# Changes to a minibinder against a DUF1841 family protein

The target was a DUF1841 family protein from Caldithrix abyssi.

Target sequence: MEYNPLVAPHPEEWLELDEMERNTLVREYHERAGVKLPDQTMHATFHVIVENQLAEGLPDVVEALERLQNEGLDRHEAIHAIGSVLLEHIWKTVHAPDEFTETESYLKALRKLTKKSWLKKMKK

Starting binder sequence: QDDDDEVIKEFYKLFAKLLRIFNDVMRNGSSDEDIEELKELAKELQKLLKENGTALDLFEKLLRYAFQ

In silico complex, binder last:
């Protein structure tokens, strides 16, 4: 299979791949697109994690993706917006590991995520 | 320099494991065992950041630039 972030992979085919295969597909996409990134390994890792959440059908993630696209982001931009929320949550967890009790703060942030809030953050 | 490469490898390894457990917790409704494993990985990563400026610099750059 070939990965294109603008077109959802079939969940069954995606989940059948191992993590290394998924990462390779994402890296190959960014190479074909001519995108130069400061950290391609980590960028691909976040694509894979968000695509895994979508393929598993996690309701808050699916709903955030649909909302962002309905507001005018393409699927690739929406994945980036979700990935940035995940990255911020992980950063907080690493800096206060004993305060972690559940994933609910990530899910709450996704429920509040909009095109407007994402674009405002990108302008900084 | 070879030490910096090993630190960067360890950072990516711990970070990838942390993300995998995080997804498991989200999928399975938060077992106590998965939550504790997530906390232990986060503590290992925190220790790596405190002991290695290279890993801390990398993580801070991710926050600013991963999606630009």
């Amino acid at each position: 299979m070939e990965y294109n972030p603008l077109v959802a992979p079939h969940p069954e085919e995606w989940l059948e791949l191992d993590e290394m295969e998924r990462n390779t597909l994402v890296r190959e996409y960014h190479e074909r697109a001519g995108v130069k990134l400061p950290d391609q390994t980590m960028h691909a890792t976040f694509h894979v994690i968000v695509e895994n959440q979508l393929a598993e059908g996690l309701p808050d993630v699916v709903e955030a993706l649909e909302r962002l696209q309905n507001e005018g982001l393409d699927r690739h931009e929406a994945i980036h917006a979700i990935g940035s929320v995940l990255l911020e949550h992980i950063w907080k967890t690493v800096h206060a590991p004993d305060e972690f009790t559940e994933t609910e703060s990530y899910l709450k942030a996704l429920r509040k995520l909009t095109k407007k809030s994402w674009l405002k953050k990108m302008k900084k | 320099q070879d030490d910096d490469d090993e630190v960067i490898k360890e950072f990516y390894k711990l970070f990838a494991k942390l993300l995998r457990i995080f997804n498991d917790v989200m999928r399975n409704g938060s077992s106590d065992e998965d939550i504790e494993e997530l906390k232990e990985l986060a503590k290992e990563l925190q220790k790596l950041l405190k002991e290695n400026g290279t890993a801390l610099d990398l993580f801070e750059k991710l926050l600013r630039y991963a999606f630009q």

All structures and binding outcomes here were computed, and none was tested by experiment.

1. Ala16→Leu and Arg20→Leu were made in helix 1 of the starting binder, where Ala16 had no stable contact and Arg20 only grazed target Glu19. Incorporating the pair was predicted to boost affinity, and this mutant became the current lead. Leu16 packed against target Met42 and Thr45, while Leu20 only brushed Thr45. The larger nonpolar side chain at position 16 plausibly covered surface that alanine could not reach, although the changes were not tested separately.

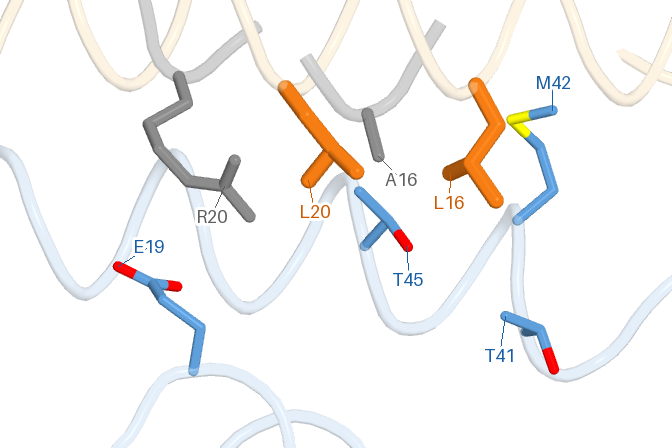
Ala16→Leu and Arg20→Leu beside target Glu19, Met42 and Thr45, with old side chains in gray, new ones in orange and target residues in blue. These views use one predicted model apiece and draw its polar contacts as dashes; some don't hold up in repeat predictions, and the text doesn't count them.

2. Met26→Val replaced a helix 1 residue that lay against target Thr103 and Tyr106, and Ser30→Asn altered a loop residue with no lasting contact. Introduced into the current lead, these changes were a large setback for predicted binding. Val26 kept both partners, and Asn30 lightly touched target Thr101 and Thr103. The local contacts did not explain the decline, though a short, β-branched valine may have suited the helix less well than methionine.

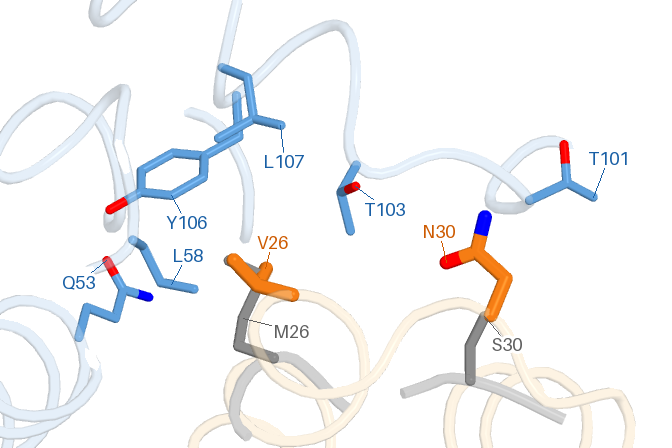
Met26→Val and Ser30→Asn near target Thr101, Thr103 and Tyr106.

3. This mutant combined Phe11→Leu in helix 1 with Leu49→Tyr and Leu63→Asp in helix 2. In the current lead, Phe11 touched target Trp91, Leu49 touched Trp91 and His95, and Leu63 touched Leu87. The mutant was predicted to be a far poorer binder. Neither Leu11 nor Tyr49 held a contact, and Asp63 set a carboxylate against target Leu87. Uncovering the target's tryptophan and placing a charge on nonpolar surface probably both contributed.

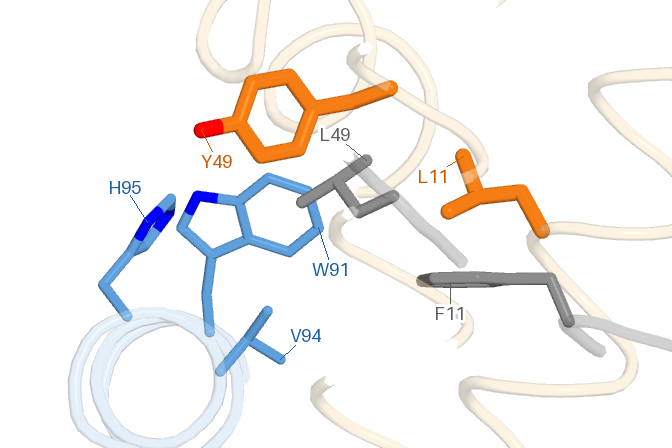
Leu49→Tyr and Phe11→Leu around target Trp91, Val94 and His95.

4. Ala42→Lys, Glu60→Tyr and Leu63→Trp all fell in helix 2. Ala42 had rested on target Thr93 and Pro97, Glu60 had hydrogen-bonded to target Trp91, and Leu63 had met target Leu87. Together, the changes amounted to a large loss in modelled binding. Lys42 bonded to the backbone of target Ala96 but left Thr93, Tyr60 only grazed target Lys124, and Trp63 spread over target Ser84, Leu87, Trp118 and Lys121. The added bulk seemingly could not replace the close fit of alanine and the bond to Trp91.

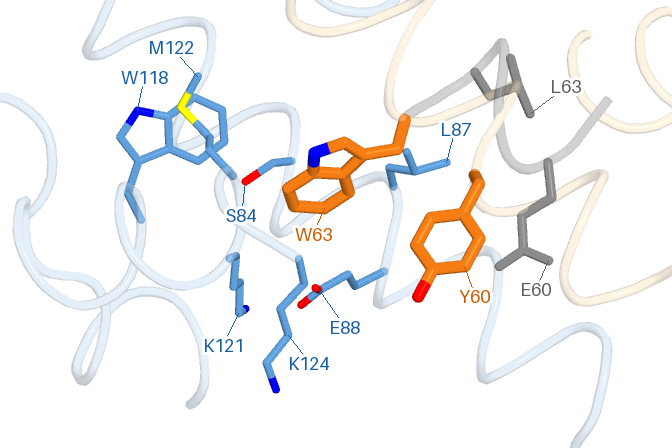
Leu63→Trp and Glu60→Tyr near target Ser84, Leu87, Trp118, Lys121 and Lys124.

5. Phe15→Tyr, Leu16→Tyr and Glu60→Pro were combined. Phe15 had nestled among target Met42, Phe46, Leu87, Ile90, Trp91 and Val94, with Leu16 on target Met42 and Thr45 and Glu60 bonded to Trp91. Incorporating these changes was predicted to reduce affinity sharply. Tyr15 bonded to the backbone of target Leu87 but left Trp91 and Val94, Tyr16 kept the leucine's partners, and Pro60 lost Trp91. Burying a hydroxyl may have been costly, and proline, which lacks a backbone NH, probably strained helix 2.

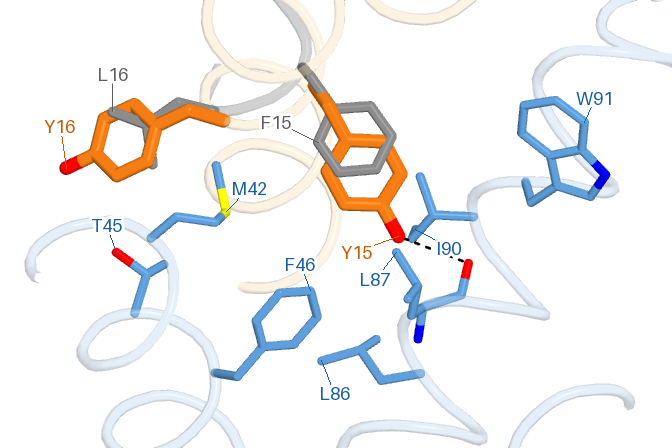
Phe15→Tyr and Leu16→Tyr among target Met42, Thr45, Phe46, Leu87, Ile90 and Trp91.

6. Lys43→Asp and Leu45→His were made in helix 2. Lys43 had lain on target Pro97 and formed a salt bridge with Asp98, while Leu45 had covered target Val94. In the current lead, the pair was a major setback for computed binding. Asp43 made no stable contact, and His45 stayed on Val94. Charge reversal removed the salt bridge and may have repelled Asp98, and the polar histidine was probably a poorer partner for valine.

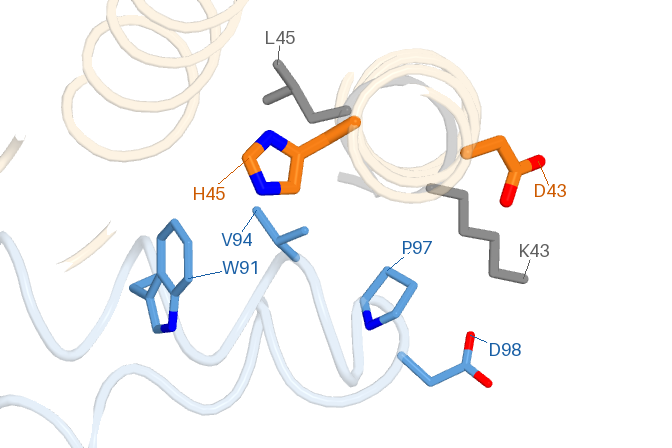
Leu45→His and Lys43→Asp beside target Val94, Pro97 and Asp98.

7. Arg64→Glu and Phe67→Leu altered the end of helix 2, where Arg64 paired with target Glu88 and Phe67 sat among target His43, Phe46, His80, Gly83 and Leu87. This mutant was expected to bind less well than the current lead. Glu64 lost the salt bridge, and Leu67 retained Phe46, Gly83 and Leu87 but reached neither histidine. Leucine apparently filled only part of the pocket, although its effect could not be separated from the charge reversal.

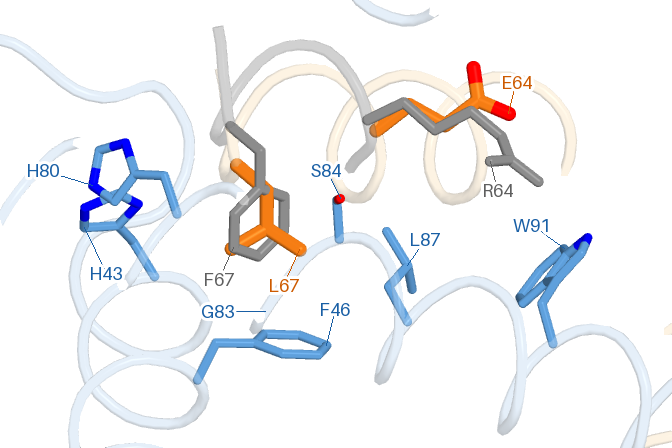
Phe67→Leu and Arg64→Glu near target His43, Phe46, His80, Gly83 and Leu87.

8. Leu19→Ala and Phe22→Gly in helix 1 accompanied Ala66→Leu in helix 2. Leu19 had contacted target Thr45, Phe46, Ile49 and Ile90; Phe22, target Leu86, His89, Ile90, Thr103 and Tyr106; and Ala66, target His43. Overall, this was a heavy loss for predicted binding. Ala19 reached only Ile90 and Gly22 nothing, while Leu66 added target Met42 and Phe46. The truncations probably hollowed out the hydrophobic center of the interface, and glycine may also have loosened the helix.

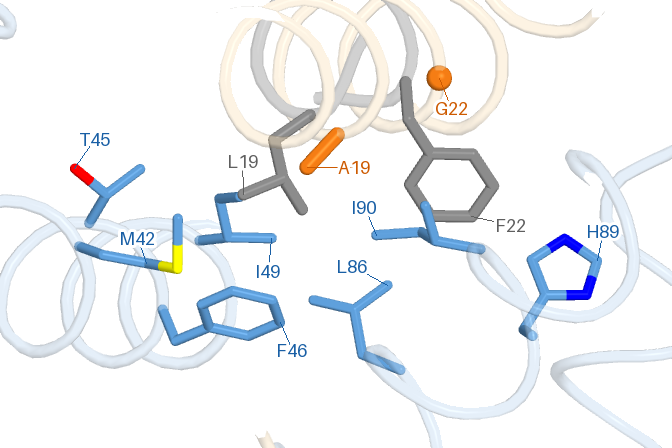
Leu19→Ala and Phe22→Gly facing target Thr45, Phe46, Ile49, Leu86, His89 and Ile90.

9. Met26→Thr and Leu45→Trp replaced residues that lay on target Thr103 and Tyr106 and on target Val94, respectively. Incorporating both was predicted to lower affinity greatly. Thr26 only skimmed target Gln53 and Thr103. Trp45 kept Val94 and reached target Trp91, but binder Phe11 and Phe15 both lost Trp91. The indole may have displaced existing packing, while threonine, like valine earlier, lacked methionine's length and flexibility.

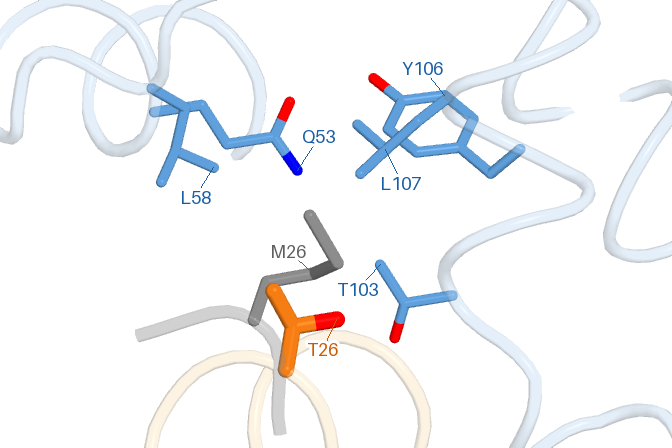
Met26→Thr near target Gln53, Thr103 and Tyr106.

10. Phe11→Arg, Lys39→Arg and Lys43→Arg were introduced together. Phe11 had touched target Trp91, Lys39 target Thr101, and Lys43 target Pro97 and Asp98. The combination was a severe setback for modelled binding. The binder shifted on the target, leaving Arg11 barely in reach of target Asp39. Arg39 bonded to the backbone of target Phe100, and Arg43 preserved the salt bridge. Because the lysine replacements were conservative, loss of the ring at position 11 seemed the likelier cause, though it was not isolated.

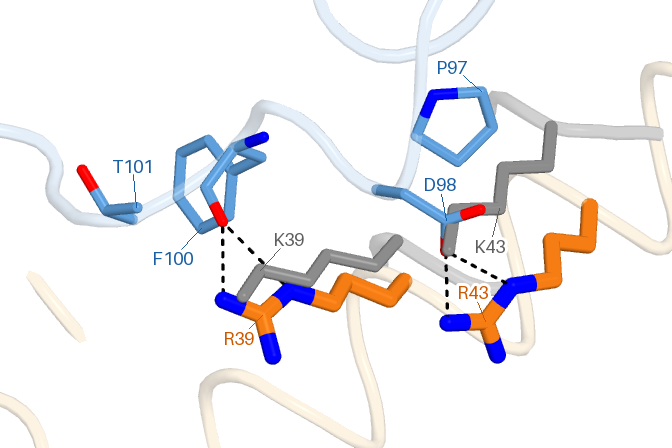
Lys39→Arg and Lys43→Arg beside target Pro97, Asp98, Phe100 and Thr101.

11. Val25→Tyr in helix 1 was paired with Gln46→Ile in helix 2. Val25 had just grazed target Thr103, whereas Gln46 had packed against target Val94 and Pro97 and bonded to the backbone of His95. The mutant was modelled as a much weaker binder than the current lead. Tyr25 gained target Phe100, Thr101 and Thr103, but Ile46 kept only Val94, and binder Met26 left target Tyr106. Isoleucine has no side-chain hydrogen-bonding group, and the new aromatic packing apparently did not offset these losses.

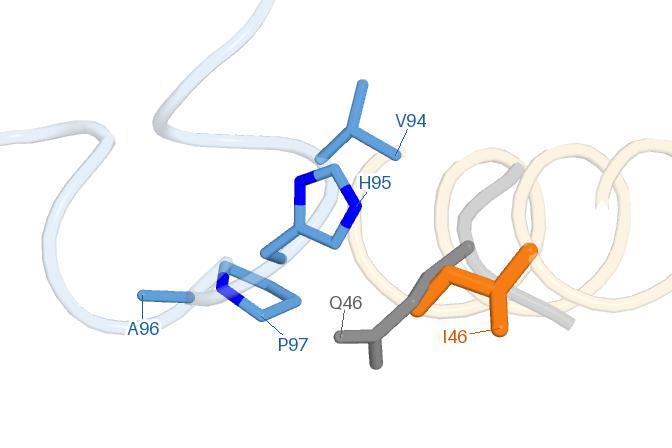
Gln46→Ile next to target Val94, His95 and Pro97.

12. Leu19→Ile altered the residue on target Thr45, Phe46, Ile49 and Ile90, and Phe67→Lys the one in the pocket lined by target His43, Phe46, His80, Gly83 and Leu87. Taken together, they were a large loss for predicted binding. The binder moved, with Ile19 retaining only Ile49 and Ile90 and Lys67 merely brushing target Lys121. A charged side chain probably could not occupy the pocket, leaving the end of helix 2 unanchored.

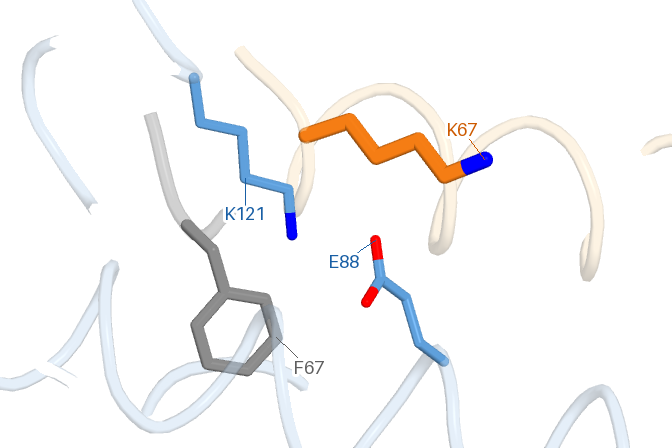
Phe67→Lys with target Glu88 and Lys121, the old binder superimposed on the new pose.

13. Phe22→Met and Phe67→Asn were combined. Phe22 had occupied the site around target Leu86, His89, Ile90 and Tyr106, and Phe67 the pocket between target Phe46, His80 and Leu87. Incorporating the pair was predicted to weaken binding drastically. No reliable bound arrangement emerged, so new contacts could not be assigned. The rings had held opposite ends of the interface, and removing both may have left too little to orient the binder.

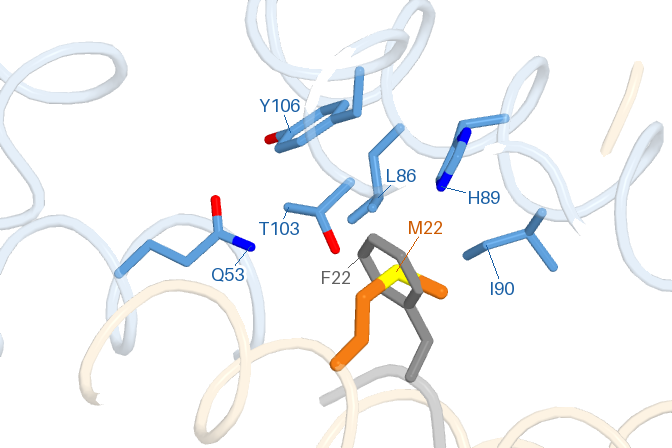
Phe22→Met with target Leu86, His89, Ile90, Thr103 and Tyr106.

14. Tyr12→Phe, Phe15→Leu and Leu19→Met ran along one face of helix 1. Tyr12 had hydrogen-bonded to target Asp39 and touched Met42, while Phe15 and Leu19 had shared the hydrophobic surface around target Phe46 and Ile90. Introduced into the current lead, they set predicted binding far back. The binder was displaced: Phe12 moved to target Met20, Asn23 and Thr45, Leu15 to target Thr45, Phe46, Ile49 and Ile90, and Met19 to target Ile49 and Leu86. Side-chain shape and the bond to Asp39 may have fixed the helix's position in a way that hydrophobicity alone could not.

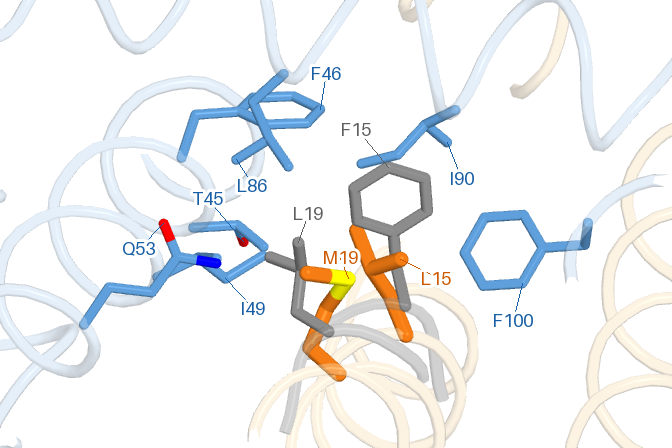
Phe15→Leu and Leu19→Met near target Thr45, Phe46, Ile49, Leu86 and Ile90, the old binder superimposed on the new pose.

15. Tyr12→Phe was combined with Leu62→Met and Leu63→Lys in helix 2. Tyr12 had engaged target Asp39 and Met42, Leu62 target Pro38, and Leu63 target Leu87. The mutant was predicted to be a poorer binder than the current lead. Phe12 packed against target Asp39, Thr41 and Met42 without the hydrogen bond. Met62 moved to target Met42 and Leu87, and Lys63 to target Trp91, which binder Phe11 and Phe15 no longer touched. Both the missing bond and the rearrangement around Trp91 may have contributed.

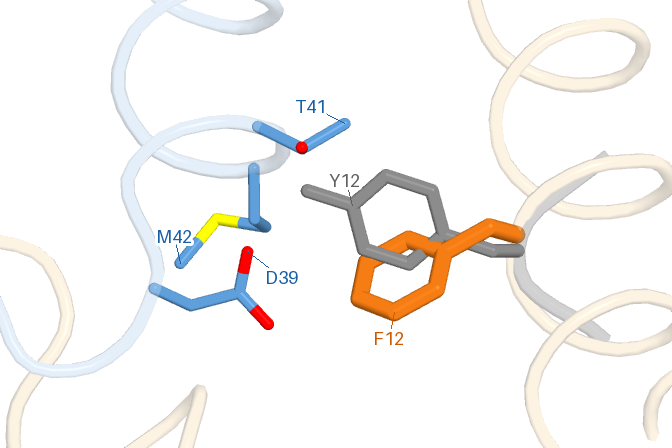
Tyr12→Phe beside target Asp39, Thr41 and Met42, the old binder superimposed on the new pose.

16. Phe11→Tyr, Tyr12→His and Leu62→Lys were made together. Phe11 had contacted target Trp91, Tyr12 target Asp39 and Met42, and Leu62 target Pro38. On balance, this was a gain for predicted binding, and the mutant became the current lead. Tyr11 stayed on Trp91, His12 kept the hydrogen bond to Asp39 and the packing on Met42, and Lys62 remained on Pro38. No new contact explained the gain, although more polar side chains may have suited these positions at the edge of the interface.

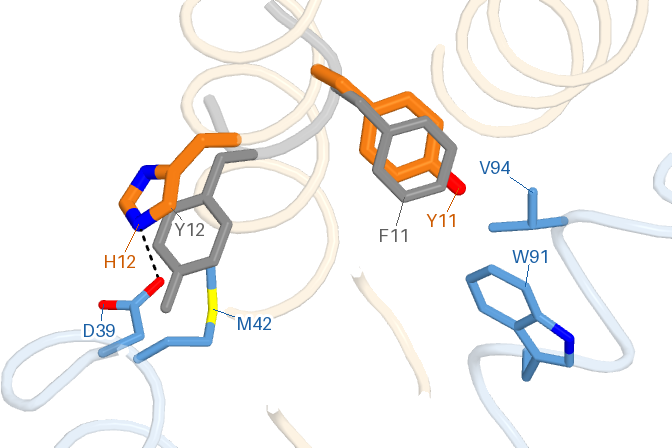
Tyr12→His and Phe11→Tyr near target Asp39, Met42 and Trp91.

The best design overall was mutant 16, which carried Phe11→Tyr, Tyr12→His, Ala16→Leu, Arg20→Leu and Leu62→Lys. It was predicted to bind far better than the starting binder, with a confidently modelled interface.

Final binder sequence: QDDDDEVIKEYHKLFLKLLLIFNDVMRNGSSDEDIEELKELAKELQKLLKENGTALDLFEKKLRYAFQ

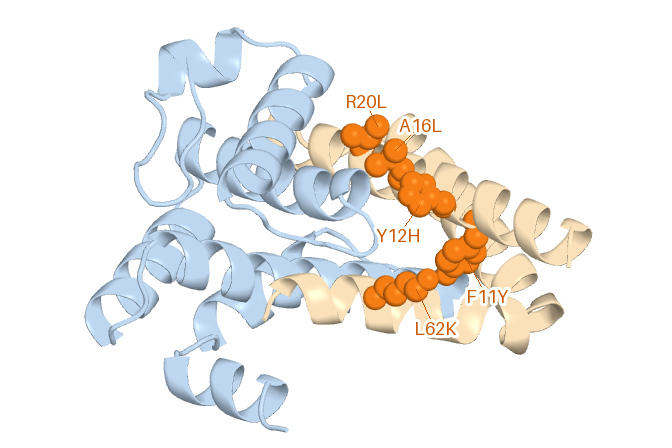
The whole final complex, with the target in pale blue, the binder in pale orange and side chains that differ from the start as orange spheres.

Because every mutant carried several changes, the preferences at individual positions remained inferences. The predictions favored a hydrophobic core of binder Phe15, Leu16, Leu19 and Phe22 over target Met42, Thr45, Phe46, Ile49 and Ile90, extended by binder Met26 on target Tyr106. On helix 2, they favored Phe67 in the pocket by target His80, leucines at 45, 49 and 63, and a small residue at 42. Around this core, they favored an aromatic ring at binder position 11 against target Trp91 and a hydrogen-bonding ring at 12 for target Asp39. Binder Gln46 and Glu60 supplied hydrogen bonds to target His95 and Trp91, and positive charges at binder positions 43 and 64 matched target Asp98 and Glu88. The predictions disfavored shrinking the core side chains, placing charges on nonpolar patches, reversing the paired charges, putting proline or glycine within the helices, and adding bulk at the expense of existing contacts.